# Shaping an antibody interface on an HPt domain

The target, a histidine-containing phosphotransfer (HPt) domain protein from Bacillota: MGLIENVFFLDTEAGLAYCGDDEELYGEILEEYVEANHLEKLEKLFVEKNWPDYQINIHAVKSSSKTIGAFELYEHAMALERACKDSDTEYILLNHADVMEEYRHMVSNIKEALSED

The starting antibody Fv: VH: DVQLQESGPSLVKPSQTLSLTCSVTGDSKSIGKMSWIRKFPGNRLEYMGYVNSDGLTYYNPSLKSRISITRDTSKNQYYLDLNSVTTEDTATYYCANMRRQYWGQGTLVTVSA VL: DIVLTQSPATLSVTPGNSVSLSCRASQSVYKLLHWYQQKSHESPRLLIKAASTLESGIPSRFSGSGSGTDFTLSINSVETEDFGMYFCQQSSSFNLTFGGGTKLEIK

This is the structural model for those sequences.
Amino acid sequence: MGLIENVFFLDTEAGLAYCGDDEELYGEILEEYVEANHLEKLEKLFVEKNWPDYQINIHAVKSSSKTIGAFELYEHAMALERACKDSDTEYILLNHADVMEEYRHMVSNIKEALSED
Amino acid sequence: DVQLQESGPSLVKPSQTLSLTCSVTGDSKSIGKMSWIRKFPGNRLEYMGYVNSDGLTYYNPSLKSRISITRDTSKNQYYLDLNSVTTEDTATYYCANMRRQYWGQGTLVTVSA
Amino acid sequence: DIVLTQSPATLSVTPGNSVSLSCRASQSVYKLLHWYQQKSHESPRLLIKAASTLESGIPSRFSGSGSGTDFTLSINSVETEDFGMYFCQQSSSFNLTFGGGTKLEIK
Repeated sequence: MGLIENVFFLDTEAGLAYCGDDEELYGEILEEYVEANHLEKLEKLFVEKNWPDYQINIHAVKSSSKTIGAFELYEHAMALERACKDSDTEYILLNHADVMEEYRHMVSNIKEALSED
Repeated sequence: DVQLQESGPSLVKPSQTLSLTCSVTGDSKSIGKMSWIRKFPGNRLEYMGYVNSDGLTYYNPSLKSRISITRDTSKNQYYLDLNSVTTEDTATYYCANMRRQYWGQGTLVTVSA
Repeated sequence: DIVLTQSPATLSVTPGNSVSLSCRASQSVYKLLHWYQQKSHESPRLLIKAASTLESGIPSRFSGSGSGTDFTLSINSVETEDFGMYFCQQSSSFNLTFGGGTKLEIK
């Protein structure tokens, strides 16, 4: 069972295109996605209401999610980033928890896929 | 070879909790993410949720207030609890690892007074 | 929820003829659309993954196409063993959803 088959929840065609169709590089980018996990920092920044630093970290989630082919999370992270830029704190307060749960599942499921044979 | 087998009662009364067990045999390693799917009369399929190897659970929003998916890694067993059932919960219930395409045979649970 | 609408609900075909089954998604699921077959008293069987990739062990008369919201499962020269239910399923969201199914039956 190859790595590509293990991440059936990602658009791997798009992710591989980013990597020049290099499967080994794609695997390394997935490992980096898991290691760079911004979840704990975003939760802290949310409690602190530190929207400038929140914007920086949610931007990283947005960009890295697009790179690996996690397009639904990319779109949700982009909406949170836009809310930061527009000072729409009500949107952030309403949607933060759901997007963080989605991100938690994404990281966890990629981690599982990377460790499976 | 890996095999999945659902077990539990075939008849449950309304307002009770439906409890099923998925047993995994033939796998010396954790099978990974385990999903529960049900098929209603009339052939409609509904994804119920999963538990993954980190113990993280995902639940279908329509069931979130009533569902619990758990596991016992020492027994290689996975559990489904569905609280406060009604006749609309009558279905064939499957456990599955969808990545590797291992499915249990399914178990019919009838909810009736 | 991402709604998958399958059509037709029932498709009657004479063995040897070819058919196409449609699945439309309420929003883009990219290429993360899969096709299952389910015969009476059996568990679902994966046929096509990621819109167009034939699962190992599935006959080459099955094929899939599409991306975004519109998807097609094609069966060239239907055989008697192909009769049963067919479901599309998306994995673009962790809230996986299935289509309502197409019943393929002998004409």

The site combines a helical face running from Arg104 to Glu116, an N-terminal stretch around Phe8 and Phe9, and a patch containing Phe71, Glu72 and Glu75. Antibody residues carry H: for the heavy chain or L: for the light chain, while target residues have no prefix. Numbering is sequential along each chain.

All structures and binding effects here come from calculation rather than experiment. Each variant is built from, and compared with, the best design so far, called the working design.

## CDR-H2 and the light-chain loops

What happens with H:Asn52Asp + L:Ser93Glu, in CDR-H2 and CDR-L3?

Prediction: The modelled interface deteriorates sharply. H:Asn52 hydrogen-bonds to Ser108 and Asn109, and L:Ser93 grazes Glu72, but the variant has no reliable pose. Adding two negative charges against an acidic target may be unfavorable, though their effects cannot be separated.

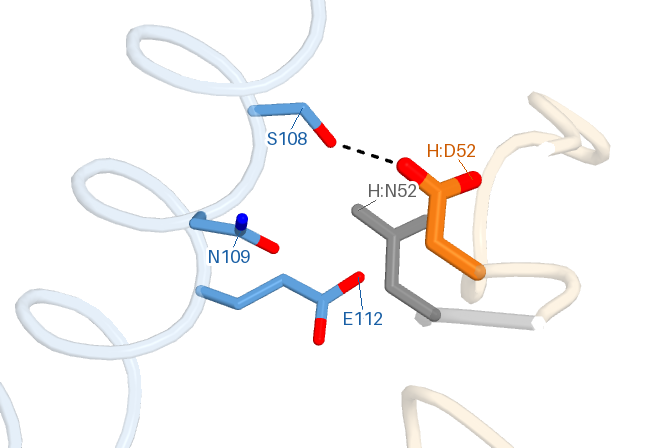
H:Asn52Asp with Ser108, Asn109 and Glu112; close-ups show the old side chain in gray, the new one in orange and target residues in blue. Only one of the repeated predictions is pictured each time, with dashes for its possible hydrogen bonds; only those that persist from model to model count as bonds in the text.

How does L:Ser93Lys fare on its own?

Prediction: Binding is expected to be much weaker. Lysine might seem a natural partner for nearby Glu72, yet no convincing pose emerges. The serine's slight contact does not explain so large a loss.

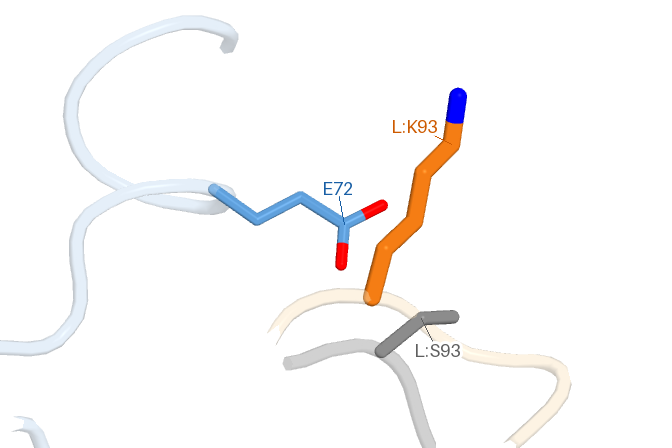
L:Ser93Lys with Glu72.

What about H:Tyr50Arg + L:Tyr30Trp, in CDR-H2 and CDR-L1?

Prediction: The calculation strongly disfavors the pair. H:Tyr50 lies against His105 and hydrogen-bonds to it and Asn109, while L:Tyr30 rests on Phe71 and hydrogen-bonds to Glu75. Both tyrosines combine a flat ring with a hydroxyl, and replacing them together leaves the pose uncertain.

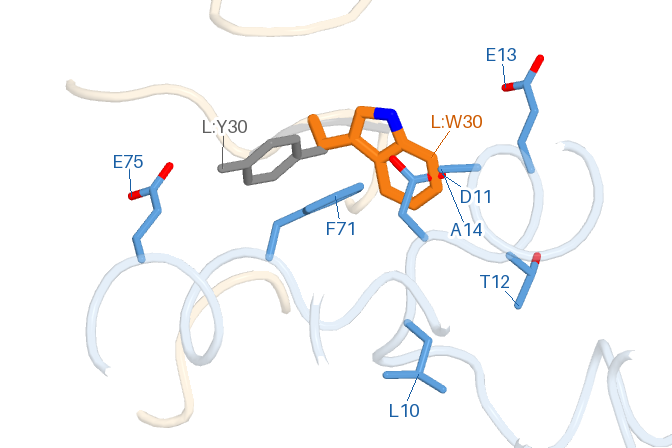
L:Tyr30Trp, laid onto the earlier design's pose, with Asp11, Phe71 and Glu75.

What does L:Tyr30Asp do?

Prediction: This change is predicted to diminish binding greatly. No dependable pose is found. Aspartate lacks a ring to cover Phe71 and would probably be repelled by Glu75, the tyrosine's hydrogen-bond partner.

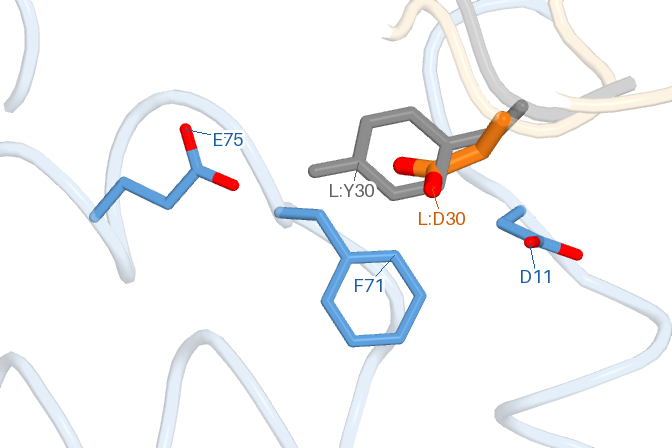
L:Tyr30Asp with Asp11, Phe71 and Glu75.

How does CDR-L3 respond to L:Ser91Thr + L:Ser92Phe?

Prediction: The modelled interaction gets much stronger, and this becomes the working design. The serines make only glancing contacts. Now L:Thr91 fits against Phe8 and Phe9 and hydrogen-bonds to the Phe8 backbone, while L:Phe92 covers Phe71 and Glu72. The added nonpolar contact plausibly helps, although neither change is tested alone.

Elsewhere, H:Asp54 gains a salt bridge to Lys111, and L:Lys31 engages Asp11 and Glu13. Packing is lost between H:Tyr58 and His105, and between L:Phe94 and Phe9.

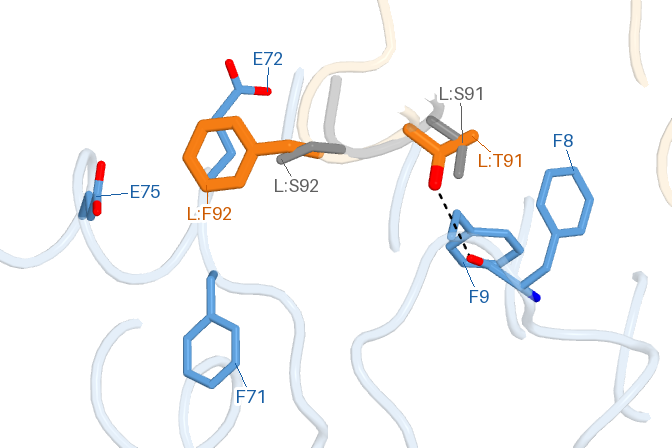
L:Ser91Thr + L:Ser92Phe with Phe8, Phe9, Phe71 and Glu72.

What follows from H:Leu56Ile in CDR-H2?

Prediction: Predicted binding is far weaker. Isoleucine still meets Arg104 and His105, as leucine does, but three links disappear: H:Asn52 to Asn109, H:Asp54 to Lys111 and L:Thr91 to the Phe8 backbone. Branching closer to the backbone may disturb how the loop sits.

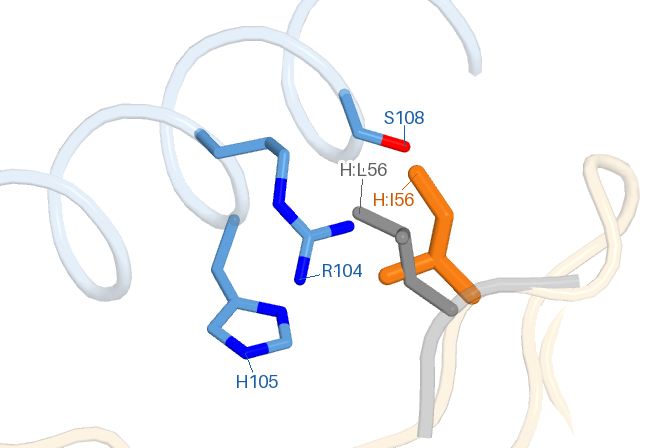
H:Leu56Ile with Arg104, His105 and Ser108.

And H:Leu56His + L:Phe92Val?

Prediction: The pair is heavily disfavored by the calculation. A polar ring replaces the leucine on Arg104 and His105, and a short side chain replaces the ring on Phe71 and Glu72. With no trustworthy pose, the loss cannot be assigned to either.

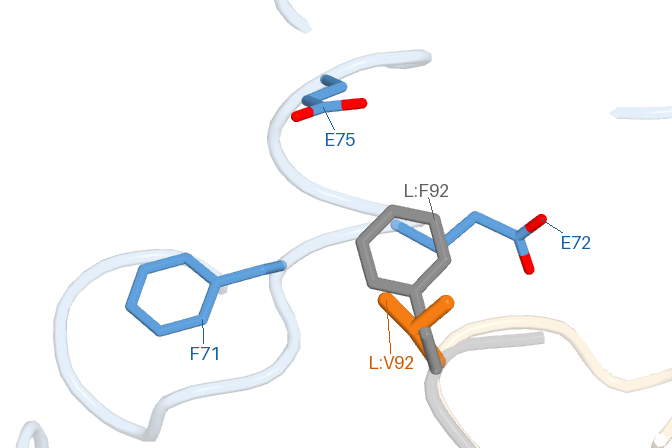
L:Phe92Val, laid onto the earlier design's pose, with Phe71, Glu72 and Glu75.

## The acidic patches

What is the effect of H:Gly32Glu + H:Ser53Gly, in CDR-H1 and CDR-H2?

Prediction: The modelled interaction gets weaker. H:Gly32 only brushes Glu112, whereas glutamate brings a like charge close to it. H:Gly53 keeps the backbone hydrogen bond to Glu112 but loses the serine's side-chain bond and packing. Either could contribute.

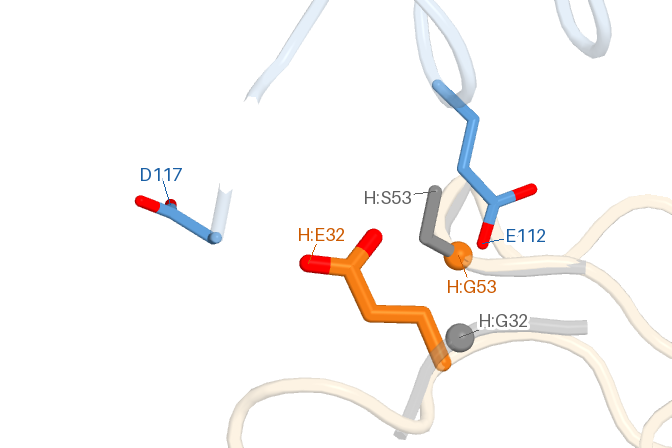
H:Gly32Glu + H:Ser53Gly with Glu112 and Asp117.

How does L:Tyr30Gln compare?

Prediction: Glutamine is predicted to diminish binding. It still lies against Phe71 but misses the hydrogen bond to Glu75. L:Lys31 also loses its backbone bond to Asp11, although L:Phe94 returns to Phe9. Tyrosine appears better shaped to reach both Phe71 and Glu75.

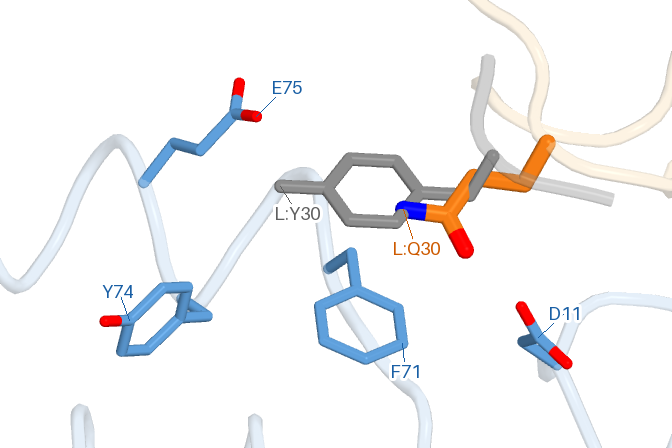
L:Tyr30Gln with Asp11, Phe71 and Glu75.

What happens in CDR-H3 with H:Arg99Ala + H:Arg100Lys?

Prediction: The modelled interface improves, and both changes are carried forward. H:Arg99 hydrogen-bonds to Asn6, contacts Phe8 and forms a salt bridge with Glu116; alanine only skims Glu5, Asn6 and Phe8. H:Lys100 takes over the salt bridge, where H:Arg100 has no lasting contact. L:Phe94 also replaces L:Leu32 on Phe9. Less crowding is a possible reason, but the contacts do not clearly explain the gain.

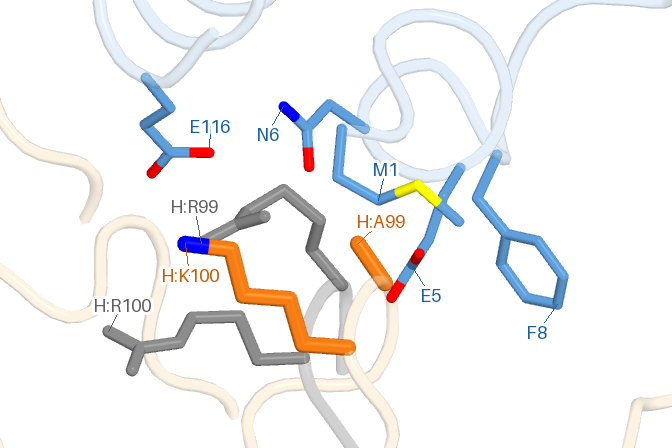
H:Arg99Ala + H:Arg100Lys with Glu5, Asn6, Phe8 and Glu116.

What comes of H:Ser53Gly + L:Tyr30Ile?

Prediction: Predicted binding is weaker. H:Gly53 again retains only its backbone bond to Glu112. L:Ile30 contacts Asp11 and Phe71 but gives up Glu75, and L:Leu32 loses its packing on Asp11. Each change removes a hydroxyl that bonds to a glutamate, so both may matter.

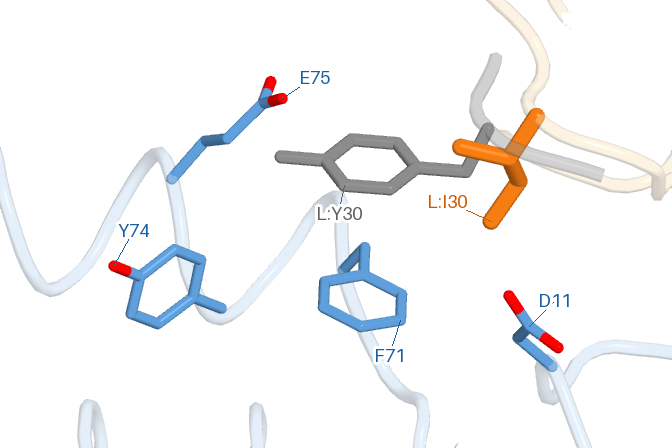
L:Tyr30Ile with Asp11, Phe71 and Glu75.

Does H:Lys100His make a difference?

Prediction: Modelled binding is about the same, so lysine stays. The Glu116 salt bridge gives way to a hydrogen bond with Asn6, while H:Met98 gains contact with Phe8 and L:Leu32 with Phe9. The salt bridge therefore seems replaceable.

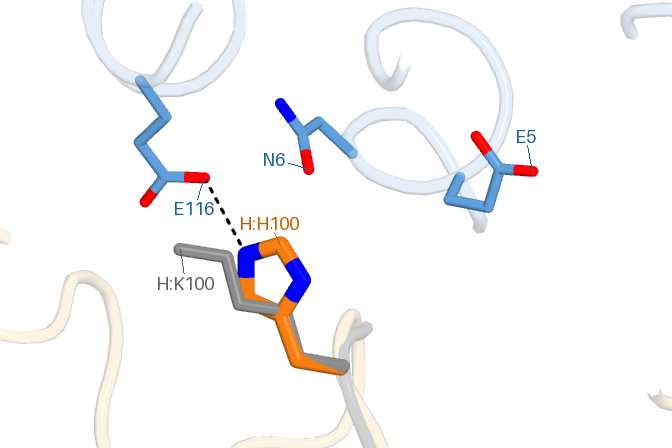
H:Lys100His with Glu5, Asn6 and Glu116.

What about H:Thr57Ala + L:Lys31Arg, in CDR-H2 and CDR-L1?

Prediction: The calculation shows no clear preference, and neither change is kept. Arginine preserves the lysine's salt bridge to Glu13, though not its packing. Position H:57 loses a backbone hydrogen bond to His105, while H:Tyr50 gains packing on Asn109. These small exchanges may cancel.

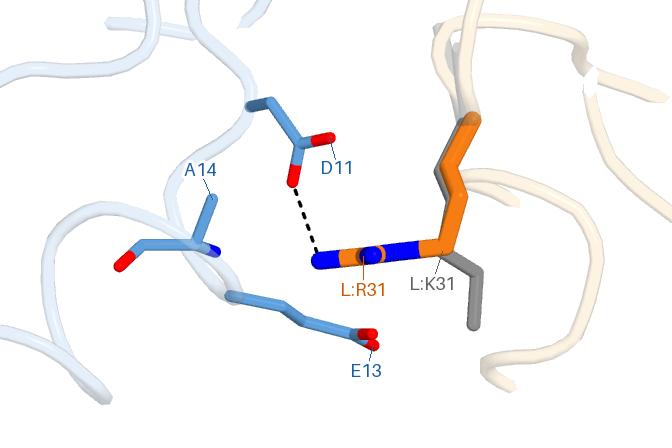
L:Lys31Arg with Asp11, Glu13 and Ala14.

How does H:Gly32Asp fare?

Prediction: The modelled interaction gets much weaker. Glycine sits at the edge of Glu112 and Glu116. With aspartate the pose shifts, the new side chain finds no stable partner, and H:Lys33 loses its backbone bond to Glu112. As with glutamate here, charge repulsion or added bulk could be responsible.

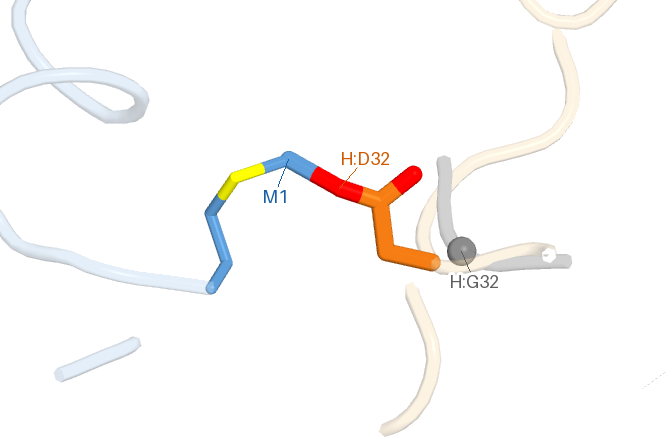
H:Gly32Asp with Met1, the old binder laid onto the new pose.

## Around Phe8 and Asn109

What does L:Leu32Lys do in CDR-L1?

Prediction: It is predicted to diminish binding substantially. Lysine keeps the leucine's contacts with Leu10 and Asp11, reaches Phe9, and hydrogen-bonds to the backbones of Phe8 and Leu10. However, L:Thr91 loses its own bond to Phe8, and the H:Asp54 salt bridge to Lys111 breaks. Burying a charge among nonpolar residues may cost more than the new bonds return.

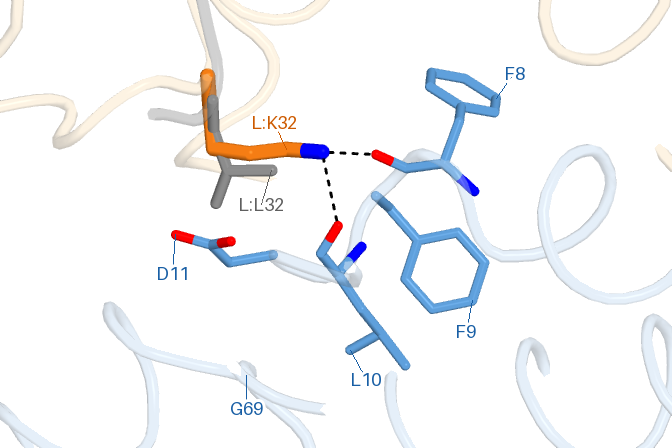
L:Leu32Lys with Phe8, Phe9, Leu10 and Asp11.

And nearby L:His34Leu?

Prediction: Predicted binding is essentially unchanged, and histidine is retained. Leucine gives up the histidine's contact with Phe8, but H:Met98 gains one, perhaps compensating. H:Tyr50 also loses its hydrogen bond to His105.

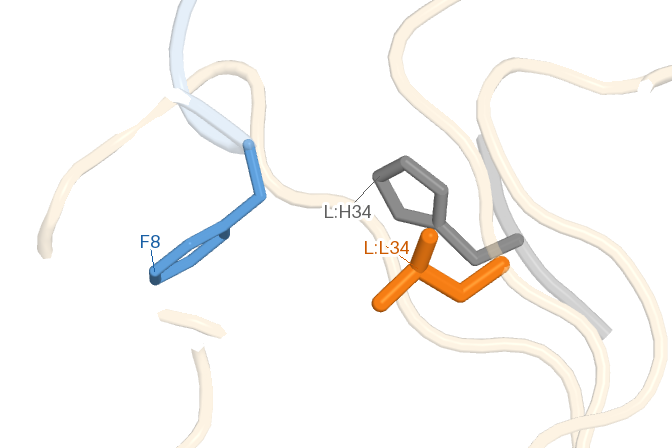
L:His34Leu with Phe8.

What is the result of H:Asn52His?

Prediction: The modelled interface deteriorates severely. Asparagine's compact amide bonds to both Ser108 and Asn109, whereas the histidine variant has no well-defined pose. A ring probably cannot reproduce that geometry, and the earlier aspartate variant also points to a demanding position.

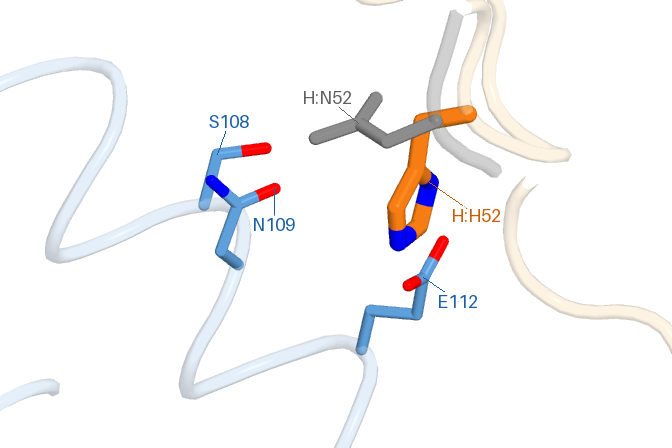
H:Asn52His, laid onto the earlier design's pose, with Ser108, Asn109 and Glu112.

What happens with H:Lys33Trp in CDR-H1?

Prediction: This change is predicted to boost binding, and it joins the working design. Lysine's contribution is a backbone hydrogen bond to Glu112. Tryptophan preserves that bond and settles against Phe8, Phe9 and Asn109, while H:Met98 gains contact with Phe8 and L:Leu32 with Phe9. The broad ring likely fills space that lysine leaves unused.

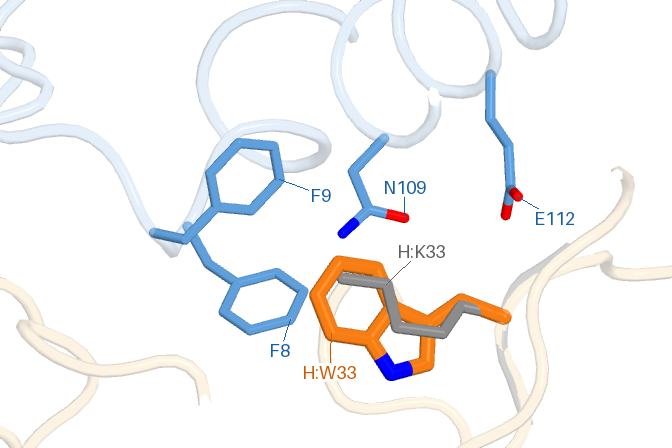
H:Lys33Trp with Phe8, Phe9, Asn109 and Glu112.

## The whole interface

The best design overall carries H:Lys33Trp + H:Arg99Ala + H:Arg100Lys + L:Ser91Thr + L:Ser92Phe. Its predicted binding is far stronger than that of the starting antibody, and its interface is modelled with confidence.

Its sequence: VH: DVQLQESGPSLVKPSQTLSLTCSVTGDSKSIGWMSWIRKFPGNRLEYMGYVNSDGLTYYNPSLKSRISITRDTSKNQYYLDLNSVTTEDTATYYCANMAKQYWGQGTLVTVSA VL: DIVLTQSPATLSVTPGNSVSLSCRASQSVYKLLHWYQQKSHESPRLLIKAASTLESGIPSRFSGSGSGTDFTLSINSVETEDFGMYFCQQTFSFNLTFGGGTKLEIK

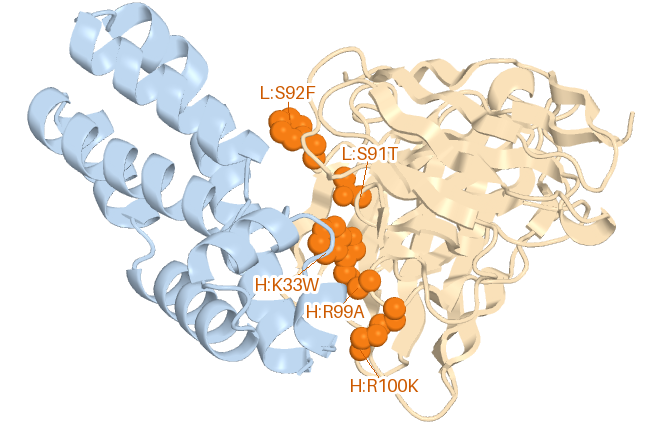
The final complex, with the target in pale blue, the binder in pale orange and side chains that differ from the start as orange spheres.

## What this target wants

The predictions favor nonpolar and aromatic cover for the target's phenylalanines. H:Trp33, L:Thr91, L:Leu32 and L:Phe94 gather around Phe8 and Phe9, while L:Phe92 and L:Tyr30 cover Phe71. Tyrosine at L:30 also supplies a hydroxyl for Glu75, a bond that neither glutamine nor isoleucine makes.

On the helical face, the calculation favors keeping CDR-H2 intact: H:Tyr50 and H:Leu56 against His105, the small amide of H:Asn52 at Ser108 and Asn109, the hydroxyl of H:Ser53 at Glu112, and H:Asp54 opposite Lys111. In CDR-H3, alanine at H:99 is favored together with lysine at H:100, where histidine does about as well. There also appears to be latitude at L:34 and for either basic residue at L:31.

The predictions argue against acidic side chains at H:32 and L:30, which lie near target glutamates, and against isoleucine at H:56 or histidine at H:52. Positive charge is no general remedy on this acidic target, since lysine is strongly disfavored at both L:32 and L:93. The favored variants add close packing while preserving most of the surrounding hydrogen bonds.